# Fitting a minibinder to a SnoaL-like polyketide cyclase

A tryptophan lies on one of the target's strands, with isoleucines and charged side chains nearby. The target is a SnoaL-like polyketide cyclase from Actinomycetes, and a 71-residue minibinder meets this surface with two helices and their connecting loop. All structures and effects on binding here are computed predictions, not measurements.

Target sequence: MSPEENKAIVANYLEQAWGKGDWAVAEEVVADDVVFHDQIREGDLPAGREGMREAMRRISTGLPDFTMDVHELIAEGDFVVIRWSSTGTHNGFFNGFPATGRSVTLESISIVRLKDGRIVEGWQEADQFGAARQLGMLPKGNMPKPMAWLVVKGIRLKDRLSRRGRTA

Starting binder: MNEEAREEVMSLRFLLRNALRLPSKKSREYVVDFLEPQFQKVREEFGDDPDVDDIYYKEFRRLEREVLNPR

Replacements are always in the binder. Each variant is built on, and compared with, the best design so far, called the template.

## 1. Leu15Met

Leu15, in the first helix, rests against the target's Ile111, Trp123 and Glu125. With methionine here, computed binding goes up sharply.

Met15 keeps those contacts and also reaches Ile109 and Ser110 of the target. Its longer, unbranched chain probably fills this largely nonpolar patch more completely. This variant becomes the template.

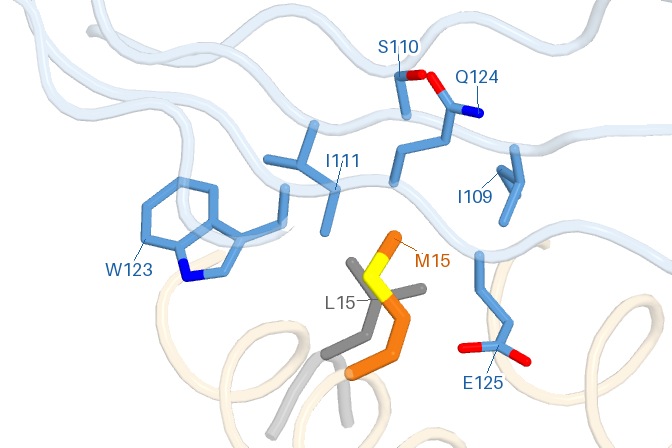
Leu15Met near target Ile109, Ile111, Trp123 and Glu125, with the old side chain gray, the new one orange and target residues blue. Dashes in these pictures mark polar contacts in a single prediction; the text goes by what most predictions agree on, which may be fewer bonds.

## 2. Asn18Val/Tyr30Leu

Asn18, in the first helix, hydrogen-bonds to the target's Trp123. Tyr30, in the second, lies across target Glu72, Ile74, Arg83 and Ile109. The pair is predicted to improve binding.

Val18 trades the hydrogen bond for nonpolar contact with Ile111 and Trp123, while Leu30 retains only Glu72 and Arg83. The binder's Met15 and Phe34 gain contacts, though its Arg21 loses a salt bridge to target Glu121. Closer nonpolar packing may explain the gain, but neither replacement can be credited alone. Both join Met15 in the template.

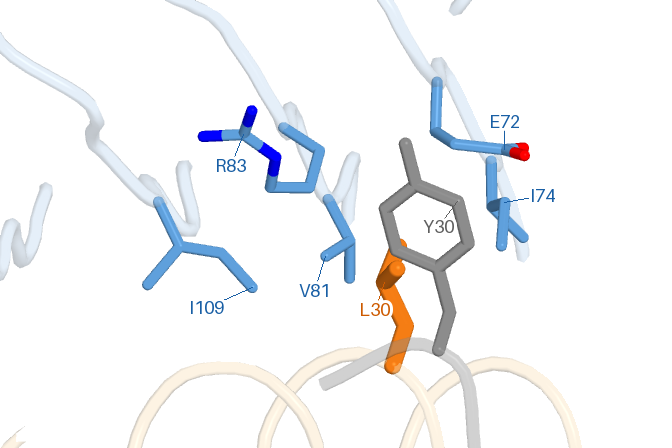
Tyr30Leu beside target Glu72, Ile74, Arg83 and Ile109.

## 3. Glu7Phe/Phe14Tyr

Both positions are in the first helix. Glu7 has no lasting contact, whereas Phe14 leans on the target's His37 and Trp123. Computed binding stays about level, and the template is kept.

Phe7 meets target Arg41, and Tyr14 preserves the ring contacts while hydrogen-bonding to both partners. The new bonds may only repay the cost of taking polar groups out of water.

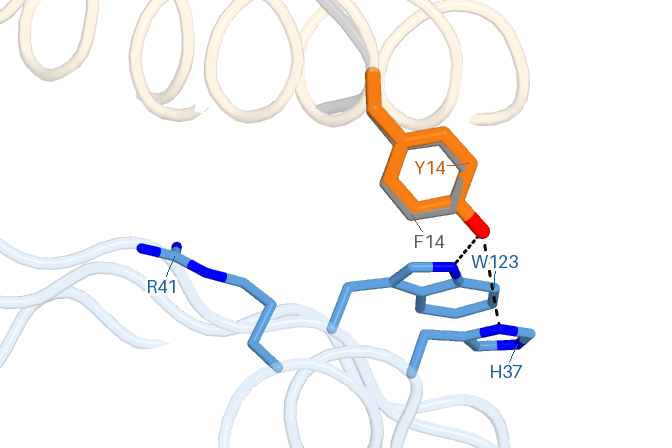
Phe14Tyr with target His37, Arg41 and Trp123.

## 4. Glu4Asp/Leu30Glu

Glu4, early in the first helix, touches the target's Trp149, and Leu30 sits against target Glu72 and Arg83. These replacements are predicted to impair binding, so neither is kept.

The shorter Asp4 loses steady contact. Glu30 forms a salt bridge with Arg83, but also brings its charge beside the acidic Glu72 and nonpolar Ile74. Either change could be responsible.

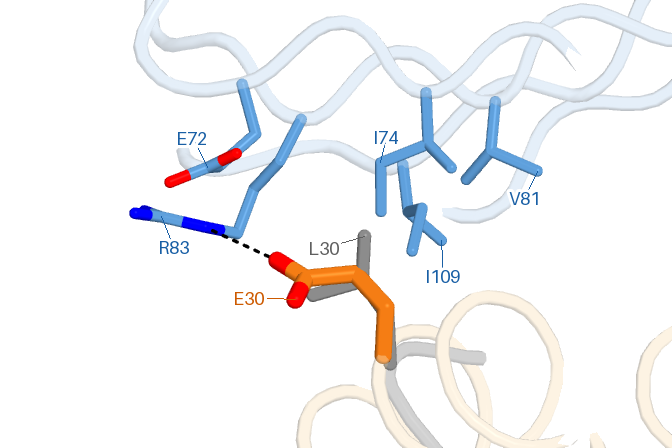
Leu30Glu among target Glu72, Ile74 and Arg83.

## 5. Glu4Phe/Phe14Tyr

Here Glu4, the neighbor of target Trp149, becomes aromatic, and Phe14 again gains a hydroxyl beside target His37 and Trp123. Computed binding hardly moves, leaving the template as it is.

Phe4 contacts the target's Phe129 and Val152 instead of Trp149, and Tyr14 repeats its hydrogen bonds. Position 4 may simply be exchanging one peripheral contact for another.

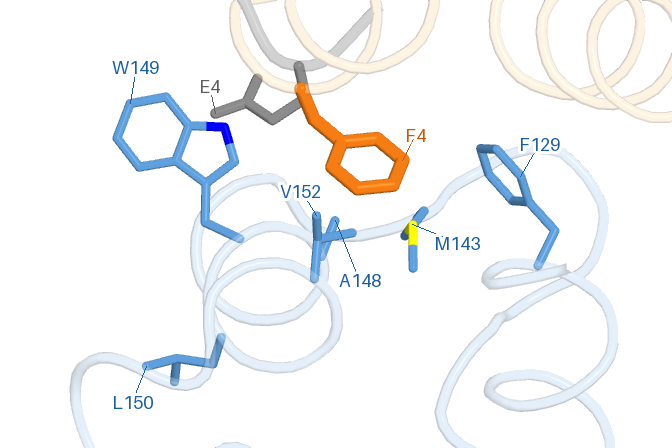
Glu4Phe near target Phe129, Trp149 and Val152.

## 6. Met15Glu

Met15 spans the target's Ile109 to Ile111 and Trp123 to Glu125. With glutamate in its place, computed binding goes down, and methionine stays.

Glu15 hydrogen-bonds to the backbone of Gln124 and Glu125, but loses Ile109 and Ser110 and sits near the negative side chain of Glu125. Repulsion and poorer nonpolar coverage likely outweigh the new bonds.

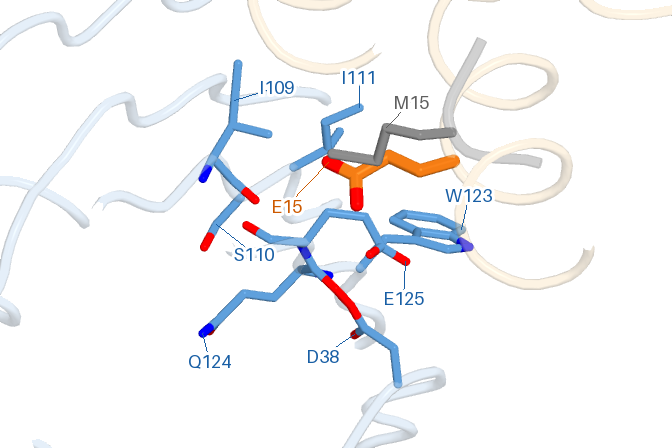
Met15Glu with target Ile109, Ile111, Trp123, Gln124 and Glu125.

## 7. Ser27Ala/Phe34His

In the second helix, Ser27 touches the target's Ile74 and hydrogen-bonds to its Glu76. Phe34 covers target Arg83, Glu107 to Ile109, Glu125 and Ala126. The combination is predicted to impair binding and is set aside.

Ala27 keeps Ile74 but has no hydroxyl to offer Glu76. His34 gives up Arg83 and Ala126 while bonding to the backbone of Glu125. The lost serine bond is a plausible cost, although this variant cannot separate the two changes.

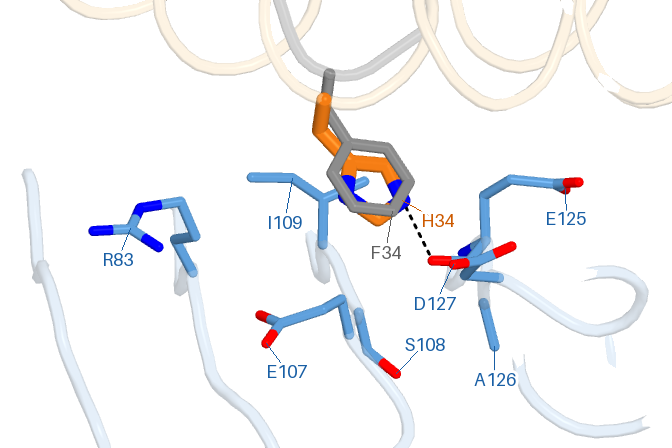
Phe34His near target Arg83, Glu107, Ile109, Glu125 and Ala126.

## 8. Glu8Gln/Arg21Ala

Both first-helix residues face like charges: Glu8 is near the target's Glu125, and Arg21 is near its Arg113 while touching its Phe79. Computed binding goes down steeply, and the template stands.

Gln8 touches target Trp149, and Ala21 still meets Phe79. Both apparent repulsions are gone, so the contacts do not explain the loss.

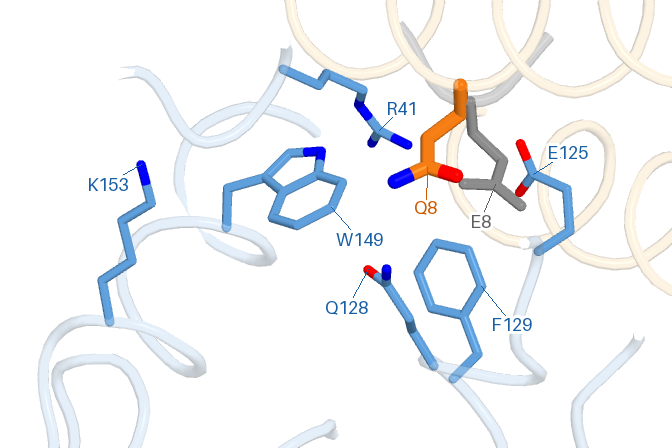
Glu8Gln with target Arg41, Glu125, Phe129 and Trp149.

## 9. Glu7Tyr/Arg21Met

Glu7 has no regular partner, and Arg21 lies on target Phe79, close to Arg113. No clear change in binding is predicted, and the pair is not adopted.

Tyr7 only grazes the target's Gln39 and Arg156. Met21 contacts Phe79 and Trp123, while the binder's Val18 loses target Ile111. Position 21 seems not to need a charge. Its length may matter more, though alanine was never tried alone.

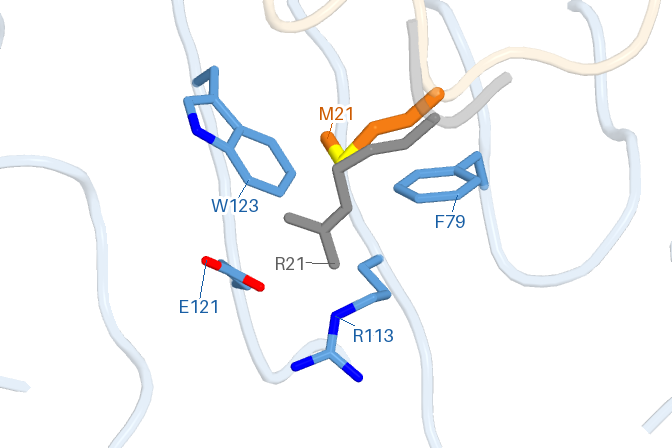
Arg21Met beside target Phe79, Arg113, Glu121 and Trp123.

## 10. Phe14Thr/Phe34Leu

This variant removes a ring from each helix: Phe14 from the target's His37 and Trp123, and Phe34 from the patch around its Arg83, Ile109 and Glu125. It is predicted to impair binding severely and is discarded.

Thr14 scarcely reaches Trp123, and Leu34 holds only Ile109. The smaller side chains probably leave broad surfaces uncovered, though each one's share of the loss is unknown.

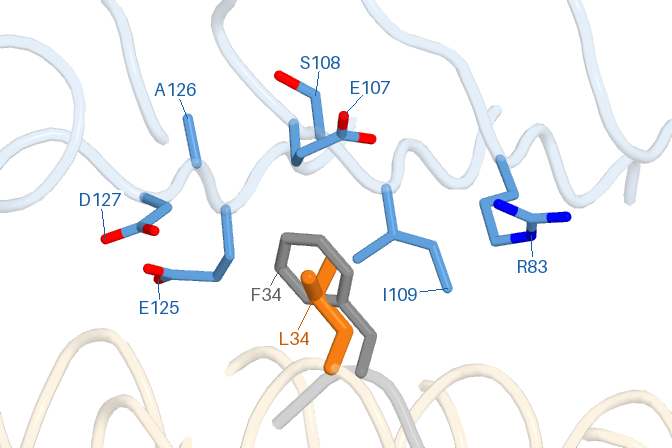
Phe34Leu with target Arg83, Glu107, Ile109 and Glu125.

## 11. Ser11Arg

Ser11, in the first helix, hydrogen-bonds to the target's Arg41 and Glu125. Arginine here sends computed binding down, so serine remains.

Arg11 loses both bonds and lies against Arg41, positive beside positive. A small hydroxyl apparently suits this spot because it can bond to partners of either charge.

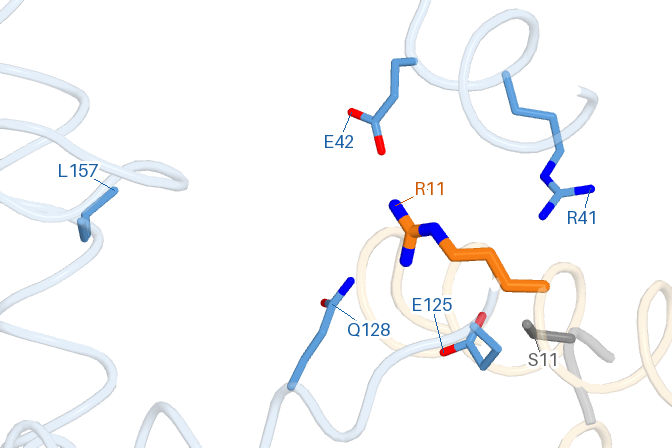
Ser11Arg near target Arg41 and Glu125.

## 12. Phe14His/Gln38Met

Phe14 contacts the target's His37 and Trp123, while Gln38, in the second helix, touches its Asp127. Together the replacements are predicted to impair binding, and the template is unchanged.

His14 keeps His37 but loses Trp123. Met38 shifts to target Glu125 and Ala126, and the binder's Phe34 loses Ala126. As with Thr14, reduced contact with the tryptophan may contribute, but Met38 could too.

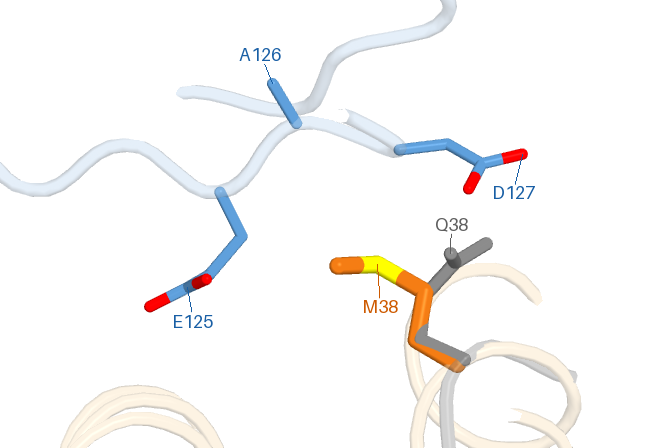
Gln38Met beside target Glu125, Ala126 and Asp127.

## 13. Ser24Thr

Ser24, in the connecting loop, hydrogen-bonds to the target's Glu76 through both backbone and side chain. Threonine leaves computed binding essentially where it was and is not carried forward.

Thr24 preserves these bonds and adds some packing against Glu76. The hydroxyl common to both residues probably does the useful work.

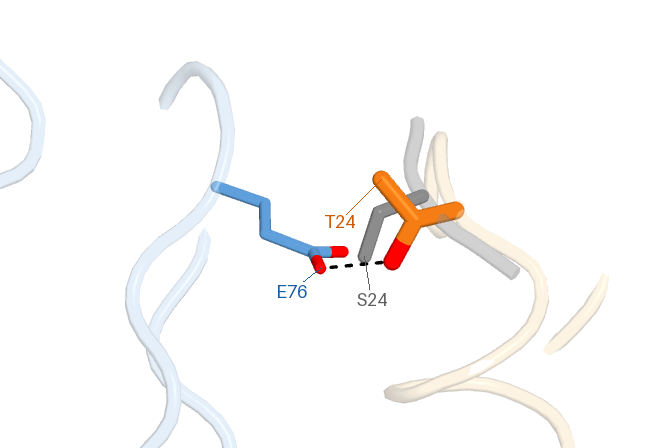
Ser24Thr with target Glu76.

## 14. Leu22Asn/Pro23Leu

In the same loop, Leu22 nestles against the target's Phe79, Val81 and Ile111, and Pro23 touches its Glu76. Computed binding goes down heavily, and both original residues stay.

The binder can no longer be placed reliably, so no new contacts can be read. Asparagine would bring a polar group to a hydrophobic patch, and losing proline could loosen the loop. Both explanations are tentative.

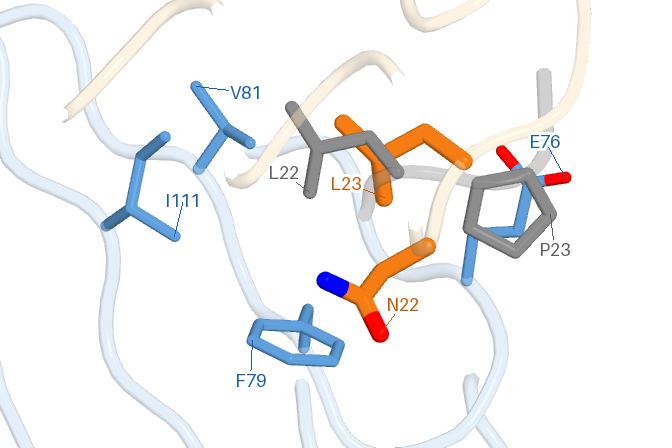
Leu22Asn/Pro23Leu with target Glu76, Phe79, Val81 and Ile111.

## 15. Phe34His/Phe46Tyr

Phe34 covers the strand surface around target Ile109, and Phe46, just past the second helix, touches target Trp149. The predicted effect on binding is negligible, so the template is retained.

His34 again bonds to the backbone of Glu125, and Tyr46 moves to the target's Phe129. Histidine is therefore tolerated in this setting. That points toward Ser27Ala as the cost in variant 7, unless Tyr46 is compensating here.

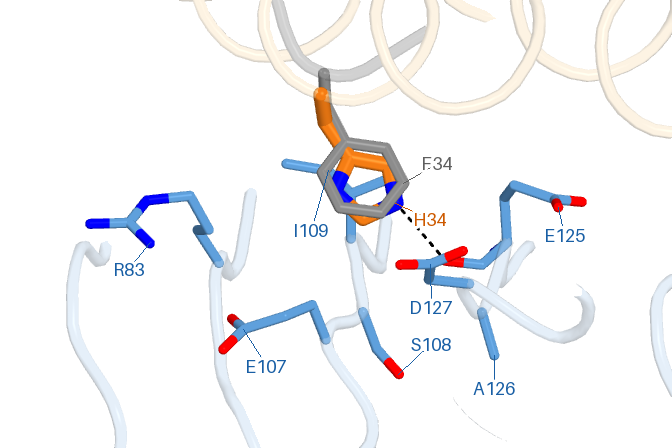
Phe34His among target Arg83, Glu107, Ile109 and Glu125.

## 16. Glu8Val

Glu8 sits near the like charge of the target's Glu125. With valine, computed binding holds roughly steady, and the template is not replaced.

Val8 sheds the charge and contacts target Phe129. The glutamate thus seems neither essential nor very costly, so loss of its charge alone is unlikely to explain variant 8.

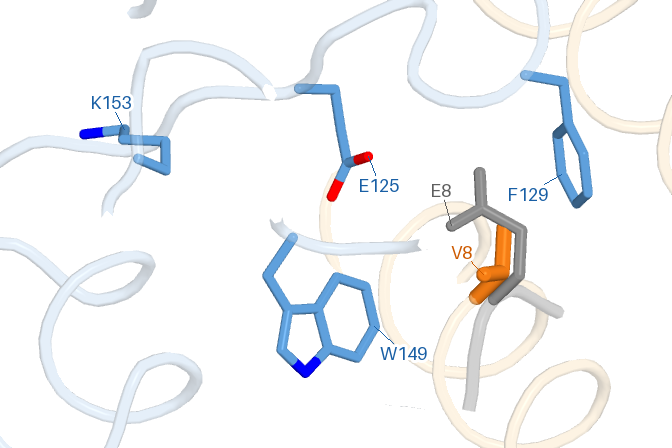
Glu8Val near target Glu125, Phe129 and Trp149.

## The resulting design

The best design is variant 2, carrying Leu15Met/Asn18Val/Tyr30Leu. Its computed binding is far above that of the starting binder, and its interface is predicted with confidence.

Final binder: MNEEAREEVMSLRFMLRVALRLPSKKSRELVVDFLEPQFQKVREEFGDDPDVDDIYYKEFRRLEREVLNPR

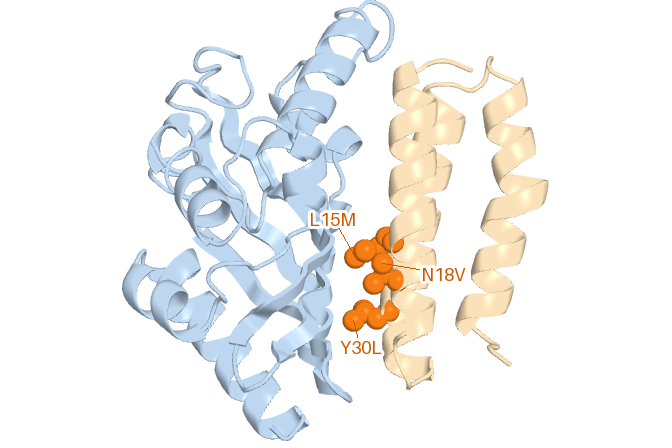
The final complex, with the target pale blue, the binder pale orange and side chains that differ from the start as orange spheres.

## What this target wants

The predictions favor nonpolar coverage of the target's Ile109, Ile111 and Trp123. The clearest case is binder position 15, where methionine outperforms both leucine and glutamate. Val18 and Leu30 are favored as a pair. Paired replacements also suggest keeping phenylalanine or tyrosine at 14, a ring at 34, a long side chain at 21, and Leu22 with Pro23 in the loop.

Around this core, the predictions favor small hydroxyl side chains: serine at 11 for the target's Arg41 and Glu125, serine or threonine at 24 for its Glu76, and probably serine at 27 for the same glutamate. Binder positions 4, 7, 8 and 46 accept some alternatives without a predicted gain.

The changes to avoid are glutamate at 15, arginine at 11, shrinking both aromatic side chains at 14 and 34, and altering Leu22 and Pro23 together. Glu8Gln/Arg21Ala is also strongly disfavored, for reasons that remain unclear, and Glu4Asp/Leu30Glu is disfavored despite its new salt bridge. On this surface, added polar contacts do not by themselves raise computed binding.